An arginine on one of the target's helices sat at the heart of the binding site, with a hydrophobic patch beside it and acidic residues farther along the chain. The target was a RelE/ParE family toxin from a type II toxin-antitoxin system of Microbacteriaceae, and the binder was a nanobody. All structures and binding outcomes here were computed, and none was measured at the bench.

Target sequence: MIQTFAENDTERVWQRVHVRKFGPDLQRIANRKLLILDAAETINDLRVPPGNRLEQLQGNRKDQHSIRVNDQWRICFTWTPAGPIDVEITDYH

Starting nanobody: QLQLVESGGGLVQAGGSMRLSCAASRNFNFPYLGWHRQAPGKQRELVAVIFLGRYYYADSVKGRFTISRDNTKNTVYLQMNSLKVEDTAVYYCAALDADEDGAYWGQGTQVTVSS

Co-folded model of the target and the binder:
Amino acid sequence: MIQTFAENDTERVWQRVHVRKFGPDLQRIANRKLLILDAAETINDLRVPPGNRLEQLQGNRKDQHSIRVNDQWRICFTWTPAGPIDVEITDYH
Amino acid sequence: QLQLVESGGGLVQAGGSMRLSCAASRNFNFPYLGWHRQAPGKQRELVAVIFLGRYYYADSVKGRFTISRDNTKNTVYLQMNSLKVEDTAVYYCAALDADEDGAYWGQGTQVTVSS
Repeated sequence: MIQTFAENDTERVWQRVHVRKFGPDLQRIANRKLLILDAAETINDLRVPPGNRLEQLQGNRKDQHSIRVNDQWRICFTWTPAGPIDVEITDYH
Repeated sequence: QLQLVESGGGLVQAGGSMRLSCAASRNFNFPYLGWHRQAPGKQRELVAVIFLGRYYYADSVKGRFTISRDNTKNTVYLQMNSLKVEDTAVYYCAALDADEDGAYWGQGTQVTVSS
């Protein structure tokens, strides 16, 4: 279960509220990925489908992971025993 | 395009039971089938989900609600027992198609629990 969002726009995509800075295709795909993230019991559940391209971040962000939305955007989060926190749709470019 | 239609909502007394149904417009083999709800003035929340063959329930409904599916009828169910006034909400069915086109959502069915 998603515990927190790092920003309001990501929470609005989760709530299916329109966000102007995101195109409708991005919001639709990101909402799907957020549903998968919310339903995951373990971090390894996010390796399916492989198009998620689950990654652990490096350096000072090594407690964070990301999954792919498209070529430009990823969803970043910290994995905790209670579920993902600080969930954010992030520009990967 | 997949369509989801919820039914079975209505008025029920606290302590009562109700079963919601969500019928899909075609055969489904979805990795995600879930029920969400939105109470008046509140944000939408997950109630129960079947994900990758595992069952998950929100803490507020554990032991009272059961999600199930009938593949022969293309239908997912939510059995709700020991209903409380705080269970009053619009209940939405959601499913993910295997093709990654996004999530599919029903239009919702109202559940009202009176004391």

Residues were numbered sequentially along each chain, without an antibody numbering scheme. In the starting model, the binder's CDR3 backbone hydrogen-bonded to that arginine, Arg32, while its Tyr32, Phe51 and Leu96 covered the patch formed by target Leu35, Ile36, Ala39 and Ala40. Each mutant was made from the working design, the best nanobody up to that point, and compared with it.

The first mutant, with tryptophan in place of Arg54 and proline in place of Leu96, ranked far worse and could not be placed reliably on the target. Arg54 in CDR2 had formed salt bridges with target Glu41 and Asp45, and Leu96 in CDR3 had rested on target Arg32, Leu35 and Ile36. Tryptophan lacks the charge and proline constrains the backbone, so either could have been responsible.

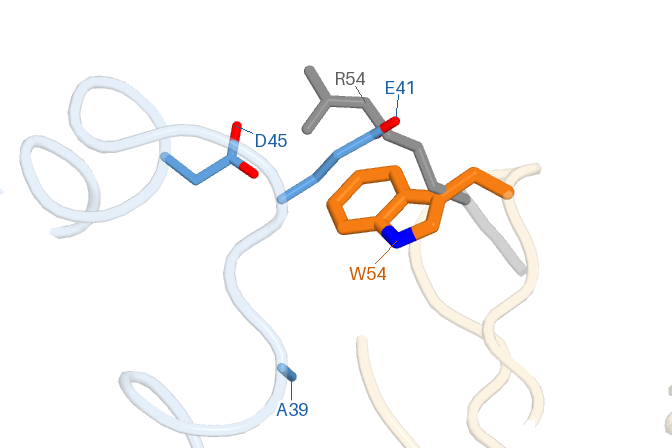
Tryptophan (orange) in place of Arg54 (gray), laid onto the earlier pose, with target Ala39, Glu41 and Asp45 in blue. Only one of the repeated predictions is pictured each time, with dashes for its possible hydrogen bonds; only those that persist from model to model count as bonds in the text.

Aspartate in place of Leu96 was predicted to be severely damaging. No dependable pose emerged, but the likely cost was burying a carboxylate where leucine had met the hydrocarbon side chains of target Leu35 and Ile36.

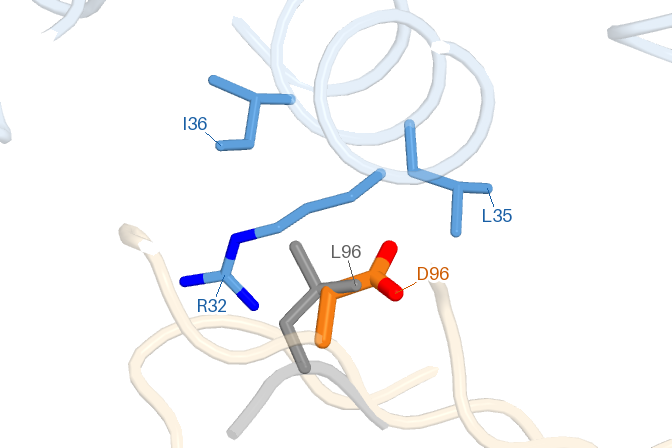
Aspartate in place of Leu96, laid onto the earlier pose beside target Arg32, Leu35 and Ile36.

With arginine in place of Glu100 in CDR3, predicted affinity fell and the pose became uncertain. The glutamate had only grazed target Arg32, but reversing its charge may have introduced repulsion, which needs no close contact.

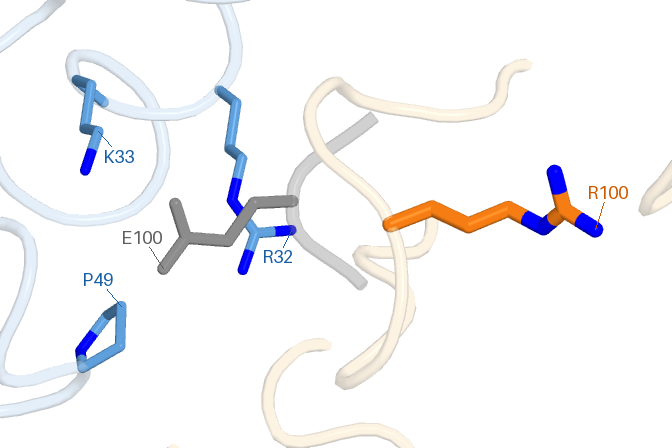
Arginine in place of Glu100, with target Arg32, Lys33 and Pro49.

Glutamine in place of Phe51 gave a far poorer predicted binder, with no trustworthy pose. This CDR2 ring had lain across target Ile36, Ala39 and Ala40, a nonpolar surface that a flexible, polar amide probably covered badly.

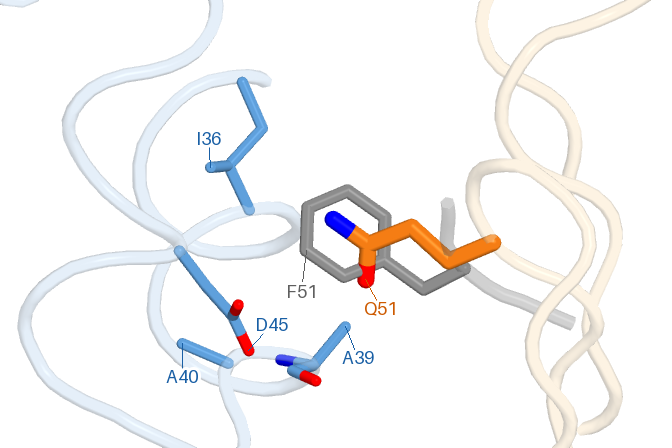
Glutamine in place of Phe51, with target Ile36, Ala39, Ala40 and Asp45.

A mutant combining isoleucine in place of Leu52, glycine in place of Arg54 and methionine in place of Glu100 came out far behind in the prediction. Its placement was unresolved. Losing the Arg54 salt bridges was a plausible cause, though the changes also affected Leu52, which had leaned on target Asp45, and removed a negative charge near target Arg32.

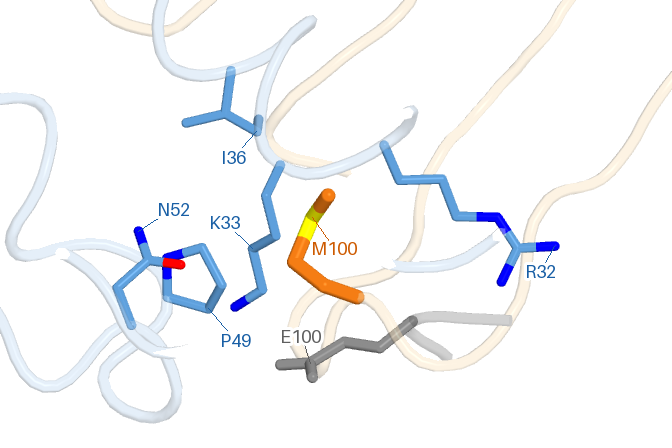
Methionine in place of Glu100, with target Arg32, Lys33, Ile36 and Pro49.

Glycine in place of Tyr56, together with tyrosine in place of Ala98, ranked better. In CDR3, alanine had scarcely reached target Arg32, whereas the new tyrosine lay against target Pro49, and aromatic rings often pair well with proline. That gain may have outweighed the loss of Tyr56's contact with target Met1 and of a backbone hydrogen bond from binder Gly102 to target Arg32. Neither change was tested alone, and both entered the working design.

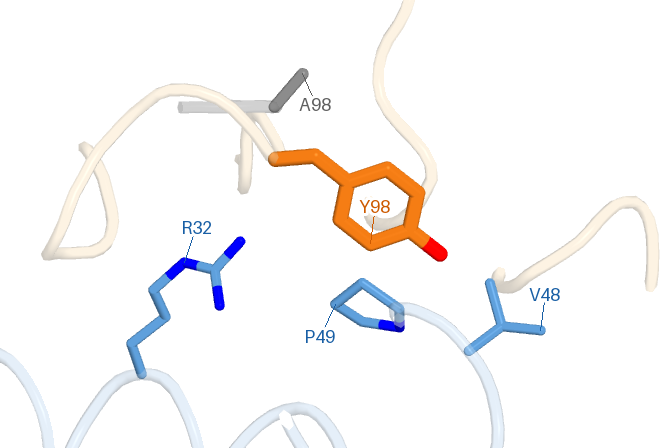
Tyrosine in place of Ala98, with target Arg32, Val48 and Pro49.

With glycine in place of Val49, threonine in place of Glu100 and glutamate in place of Asp101, predicted affinity fell sharply, and no reliable complex was modelled. Val49 in CDR2 had touched target Ala39, while the two CDR3 residues had made little or no contact. Removing the valine might have left a cavity, but its effect could not be separated from the others.

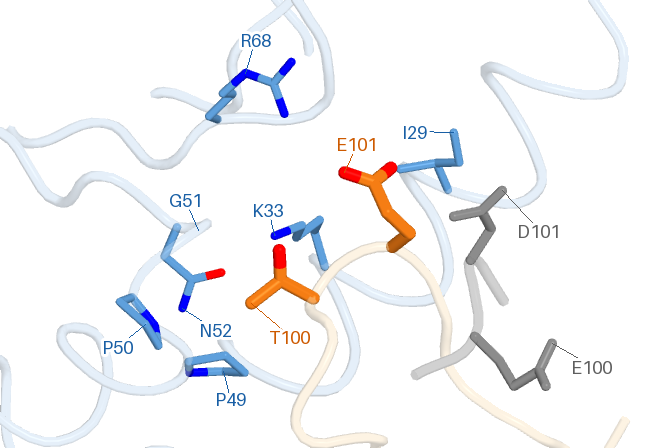
Glutamate in place of Asp101 and threonine in place of Glu100, with target residues including Ile29, Lys33 and Pro49.

Isoleucine in place of Leu96 was predicted to be advantageous and was carried forward. Both isomers met target Arg32, Leu35 and Ile36, so the contacts did not explain the gain. Branching closer to the backbone may have improved the fit or steadied the base of CDR3.

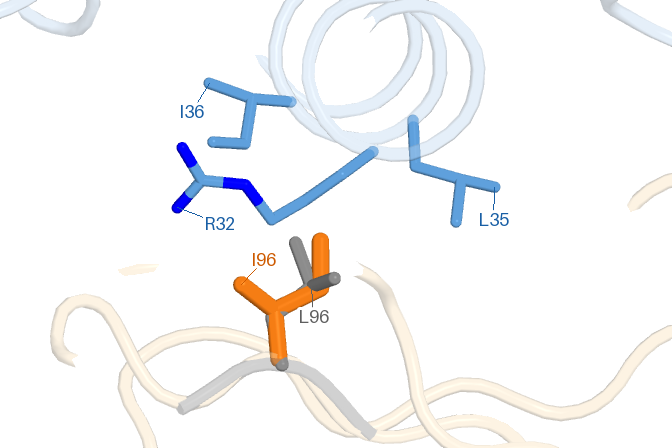
Isoleucine in place of Leu96, with target Arg32, Leu35 and Ile36.

Leucine in place of Pro31 in CDR1 left the ranking essentially unchanged. Proline had made no steady contact, and leucine reached target Ile36. Elsewhere, binder Leu52 gained target Val48, but binder Tyr98 lost target Pro49. Gains and losses perhaps cancelled, and the working design kept its proline.

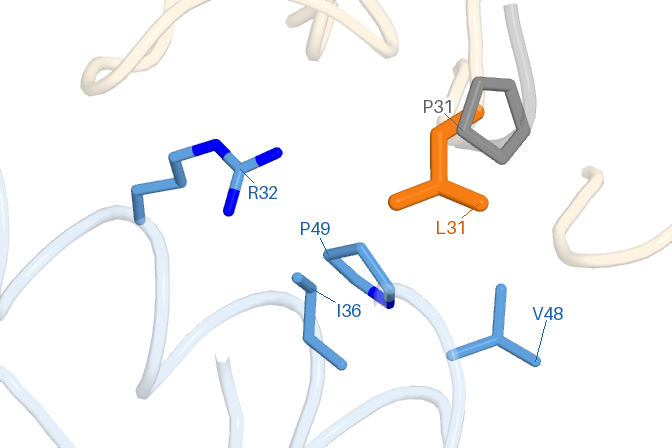
Leucine in place of Pro31, with target Arg32, Ile36, Val48 and Pro49.

A mutant carrying lysine in place of Tyr55, glutamate in place of Asp101 and tyrosine in place of Gly102 came out ahead in the prediction and became the working design. Glycine had only brushed target Arg28 and Arg32. The tyrosine settled against target Arg28 and Ile29 and hydrogen-bonded to target Asp25, a mixed surface suited to a ring with a polar tip. Binder position 101 kept its backbone hydrogen bond to target Arg32 but gave up Ile29, and position 55 stayed at the fringe of target Glu41. The contacts pointed to Tyr102, although this mutant alone could not assign the credit.

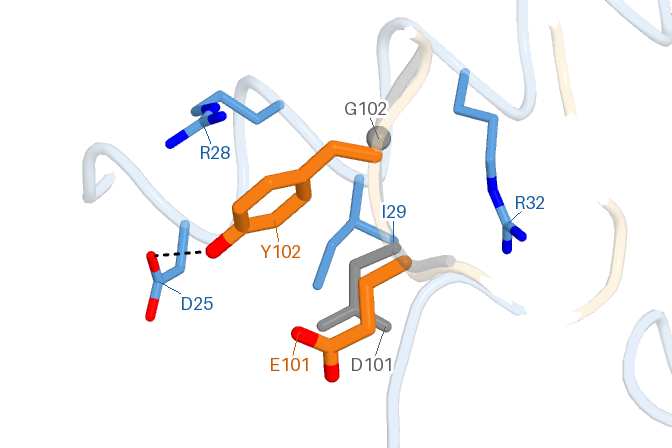
Tyrosine in place of Gly102 and glutamate in place of Asp101, with target Asp25, Arg28, Ile29 and Arg32.

Isoleucine in place of Tyr32, isoleucine in place of Val49 and lysine in place of Ala103 together ranked far worse. The nanobody shifted: its position 32 left target Leu35 and Ala39 for Pro49, its Ile49 met target Leu35 and Ile36, and its position 103 lost target Arg32. The framework gained bonds to target Arg16 but lost its hydrogen bonds to target Trp14 and Gln15. The new contacts apparently did not make up for the old arrangement.

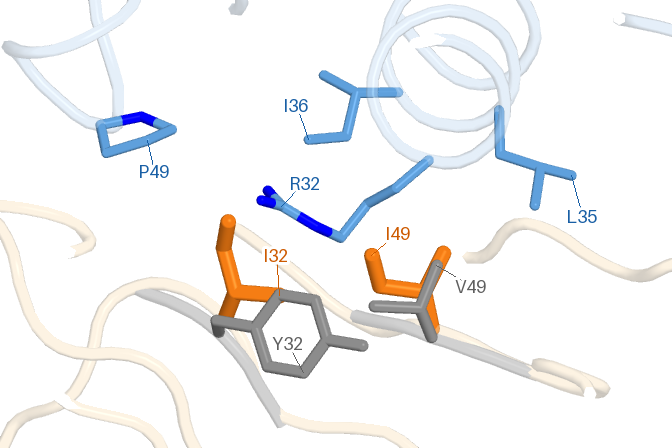
Isoleucine in place of both Tyr32 and Val49, with the old binder laid onto the new pose beside target Arg32, Leu35, Ile36 and Pro49.

Pairing aspartate in place of Phe51 with tryptophan in place of Tyr102 made a much poorer predicted binder, whose pose remained in doubt. Aspartate put a charge where a ring had covered the hydrophobic patch, and tryptophan lacked the hydroxyl suited to target Asp25. Given the glutamine result, position 51 alone might have been enough.

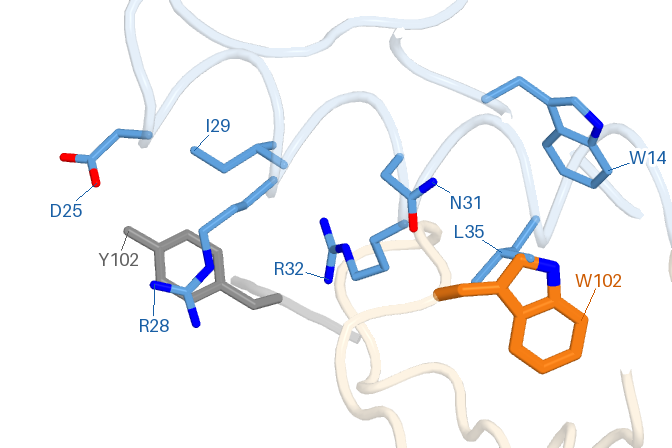
Tryptophan in place of Tyr102, laid onto the earlier pose, with target residues including Asp25, Arg28 and Ile29.

Tyrosine in place of Leu52 with histidine in place of Tyr102 was predicted to be highly damaging. Binder position 52 moved from target Asp45 to Val48. The shorter histidine merely skimmed target Arg28 and Arg32, with no bond to Asp25. Although contacts appeared elsewhere, binder Tyr98, Ala103 and Trp105 each lost an interaction, suggesting a disturbance that spread along CDR3.

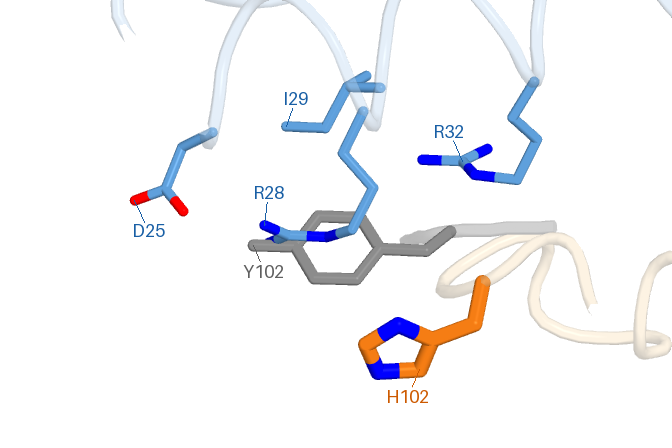
Histidine in place of Tyr102, with target Asp25, Arg28, Ile29 and Arg32.

Glycine in place of Tyr102, on its own, ranked worse. The hydrogen bond to target Asp25 vanished, only glancing contacts remained at this position, and binder Tyr98 slipped off target Val48 and Pro49. A new salt bridge from binder Glu101 to target Arg28 did not compensate. This reversal isolated Tyr102 as a contributor to predicted affinity.

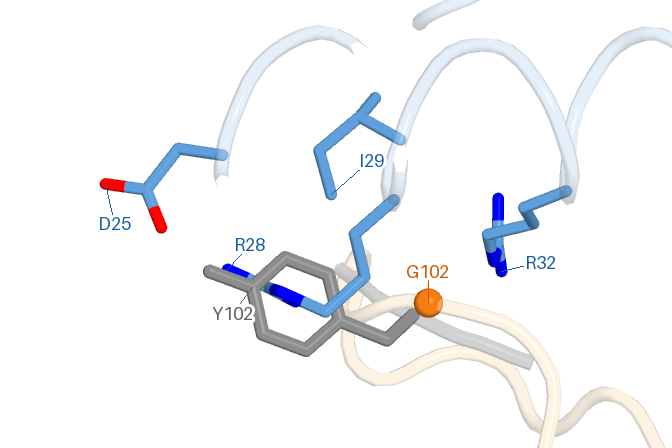
Glycine in place of Tyr102, with target Asp25, Arg28, Ile29 and Arg32.

With glutamate in place of Ile96, isoleucine in place of Tyr98 and alanine in place of Glu101, predicted affinity fell steeply and no convincing pose was found. Like aspartate before it, glutamate at 96 probably suited target Leu35 and Ile36 poorly. Losing the ring on target Val48 and Pro49, or the acid near target Arg32, may have added to the cost.

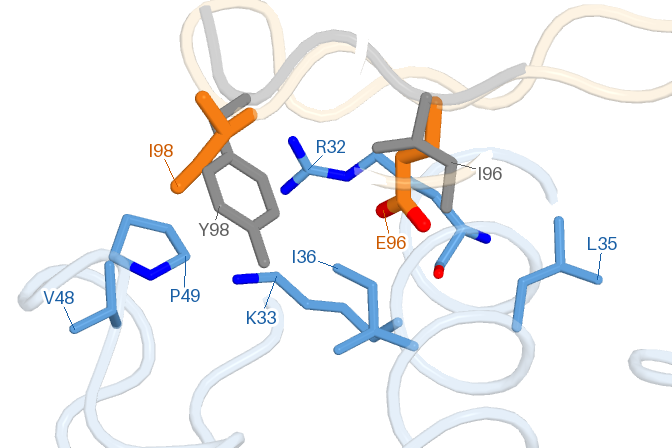
Glutamate in place of Ile96 and isoleucine in place of Tyr98, laid onto the earlier pose beside target Leu35, Ile36, Val48 and Pro49.

Leucine in place of Ile96, aspartate in place of Glu101 and glycine in place of Tyr102 came out behind in the prediction. Leucine kept the same partners and aspartate formed a salt bridge with target Arg28, but the tyrosine's packing and its bond to target Asp25 were gone. This agreed with the single changes at 96 and 102.

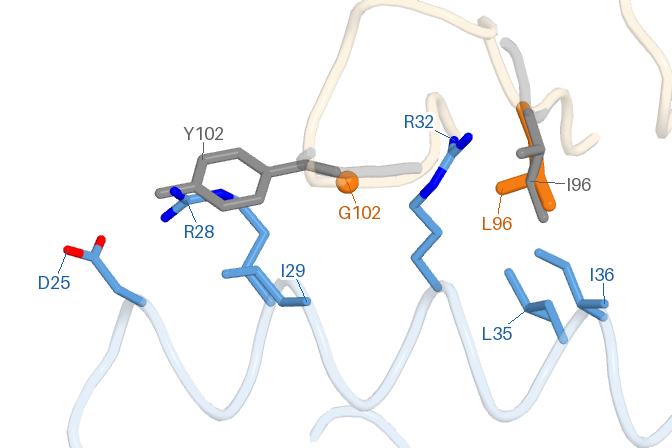
Leucine in place of Ile96 and glycine in place of Tyr102, with target Asp25, Arg28, Ile29, Arg32, Leu35 and Ile36.

Methionine in place of Tyr98 gave a poorer predicted binder. Both side chains lay on target Val48 and Pro49, so the contacts left the difference unexplained, though a rigid ring may have fitted that loop better than a flexible chain.

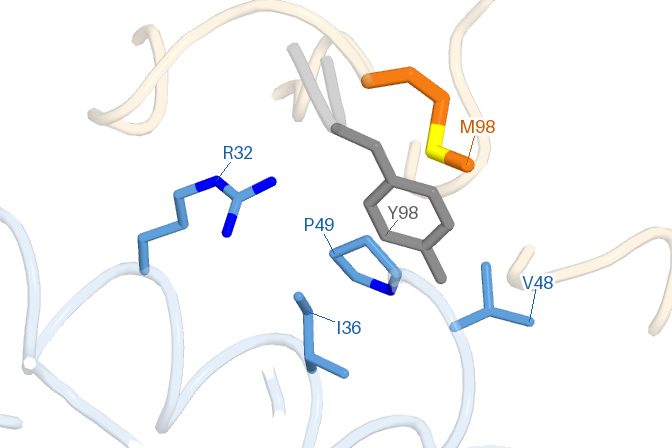
Methionine in place of Tyr98, with target Arg32, Ile36, Val48 and Pro49.

The best design overall was therefore the working design carrying Lys55, Gly56, Ile96, Tyr98, Glu101 and Tyr102. It ranked far better than the start, and its interface was predicted with confidence.

Final nanobody: QLQLVESGGGLVQAGGSMRLSCAASRNFNFPYLGWHRQAPGKQRELVAVIFLGRKGYADSVKGRFTISRDNTKNTVYLQMNSLKVEDTAVYYCAAIDYDEEYAYWGQGTQVTVSS

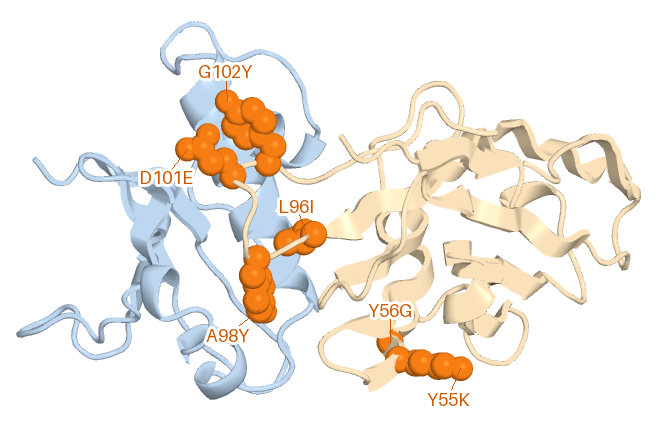
The final complex, with the target in pale blue, the binder in pale orange and the side chains that differ from the start as orange spheres.

The predictions favored a binder that covered the target's hydrophobic patch with phenylalanine at 51 and an aliphatic residue at 96, isoleucine ahead of leucine. They also favored tyrosine at 102, reaching target Asp25, Arg28 and Ile29, and tyrosine over methionine at 98, against target Val48 and Pro49. Binder Tyr32 on the patch and Arg54 opposite target Glu41 and Asp45 looked worth keeping, although both were changed only in combinations. Hydrogen bonds from the CDR3 backbone to target Arg32, and from framework Arg44 to target Trp14 and Gln15, rounded out the modelled interface. The predictions disfavored polar or acidic side chains at 51, acids at 96, arginine at 100 near the target's own arginine, and the loss of either of those CDR3 tyrosines.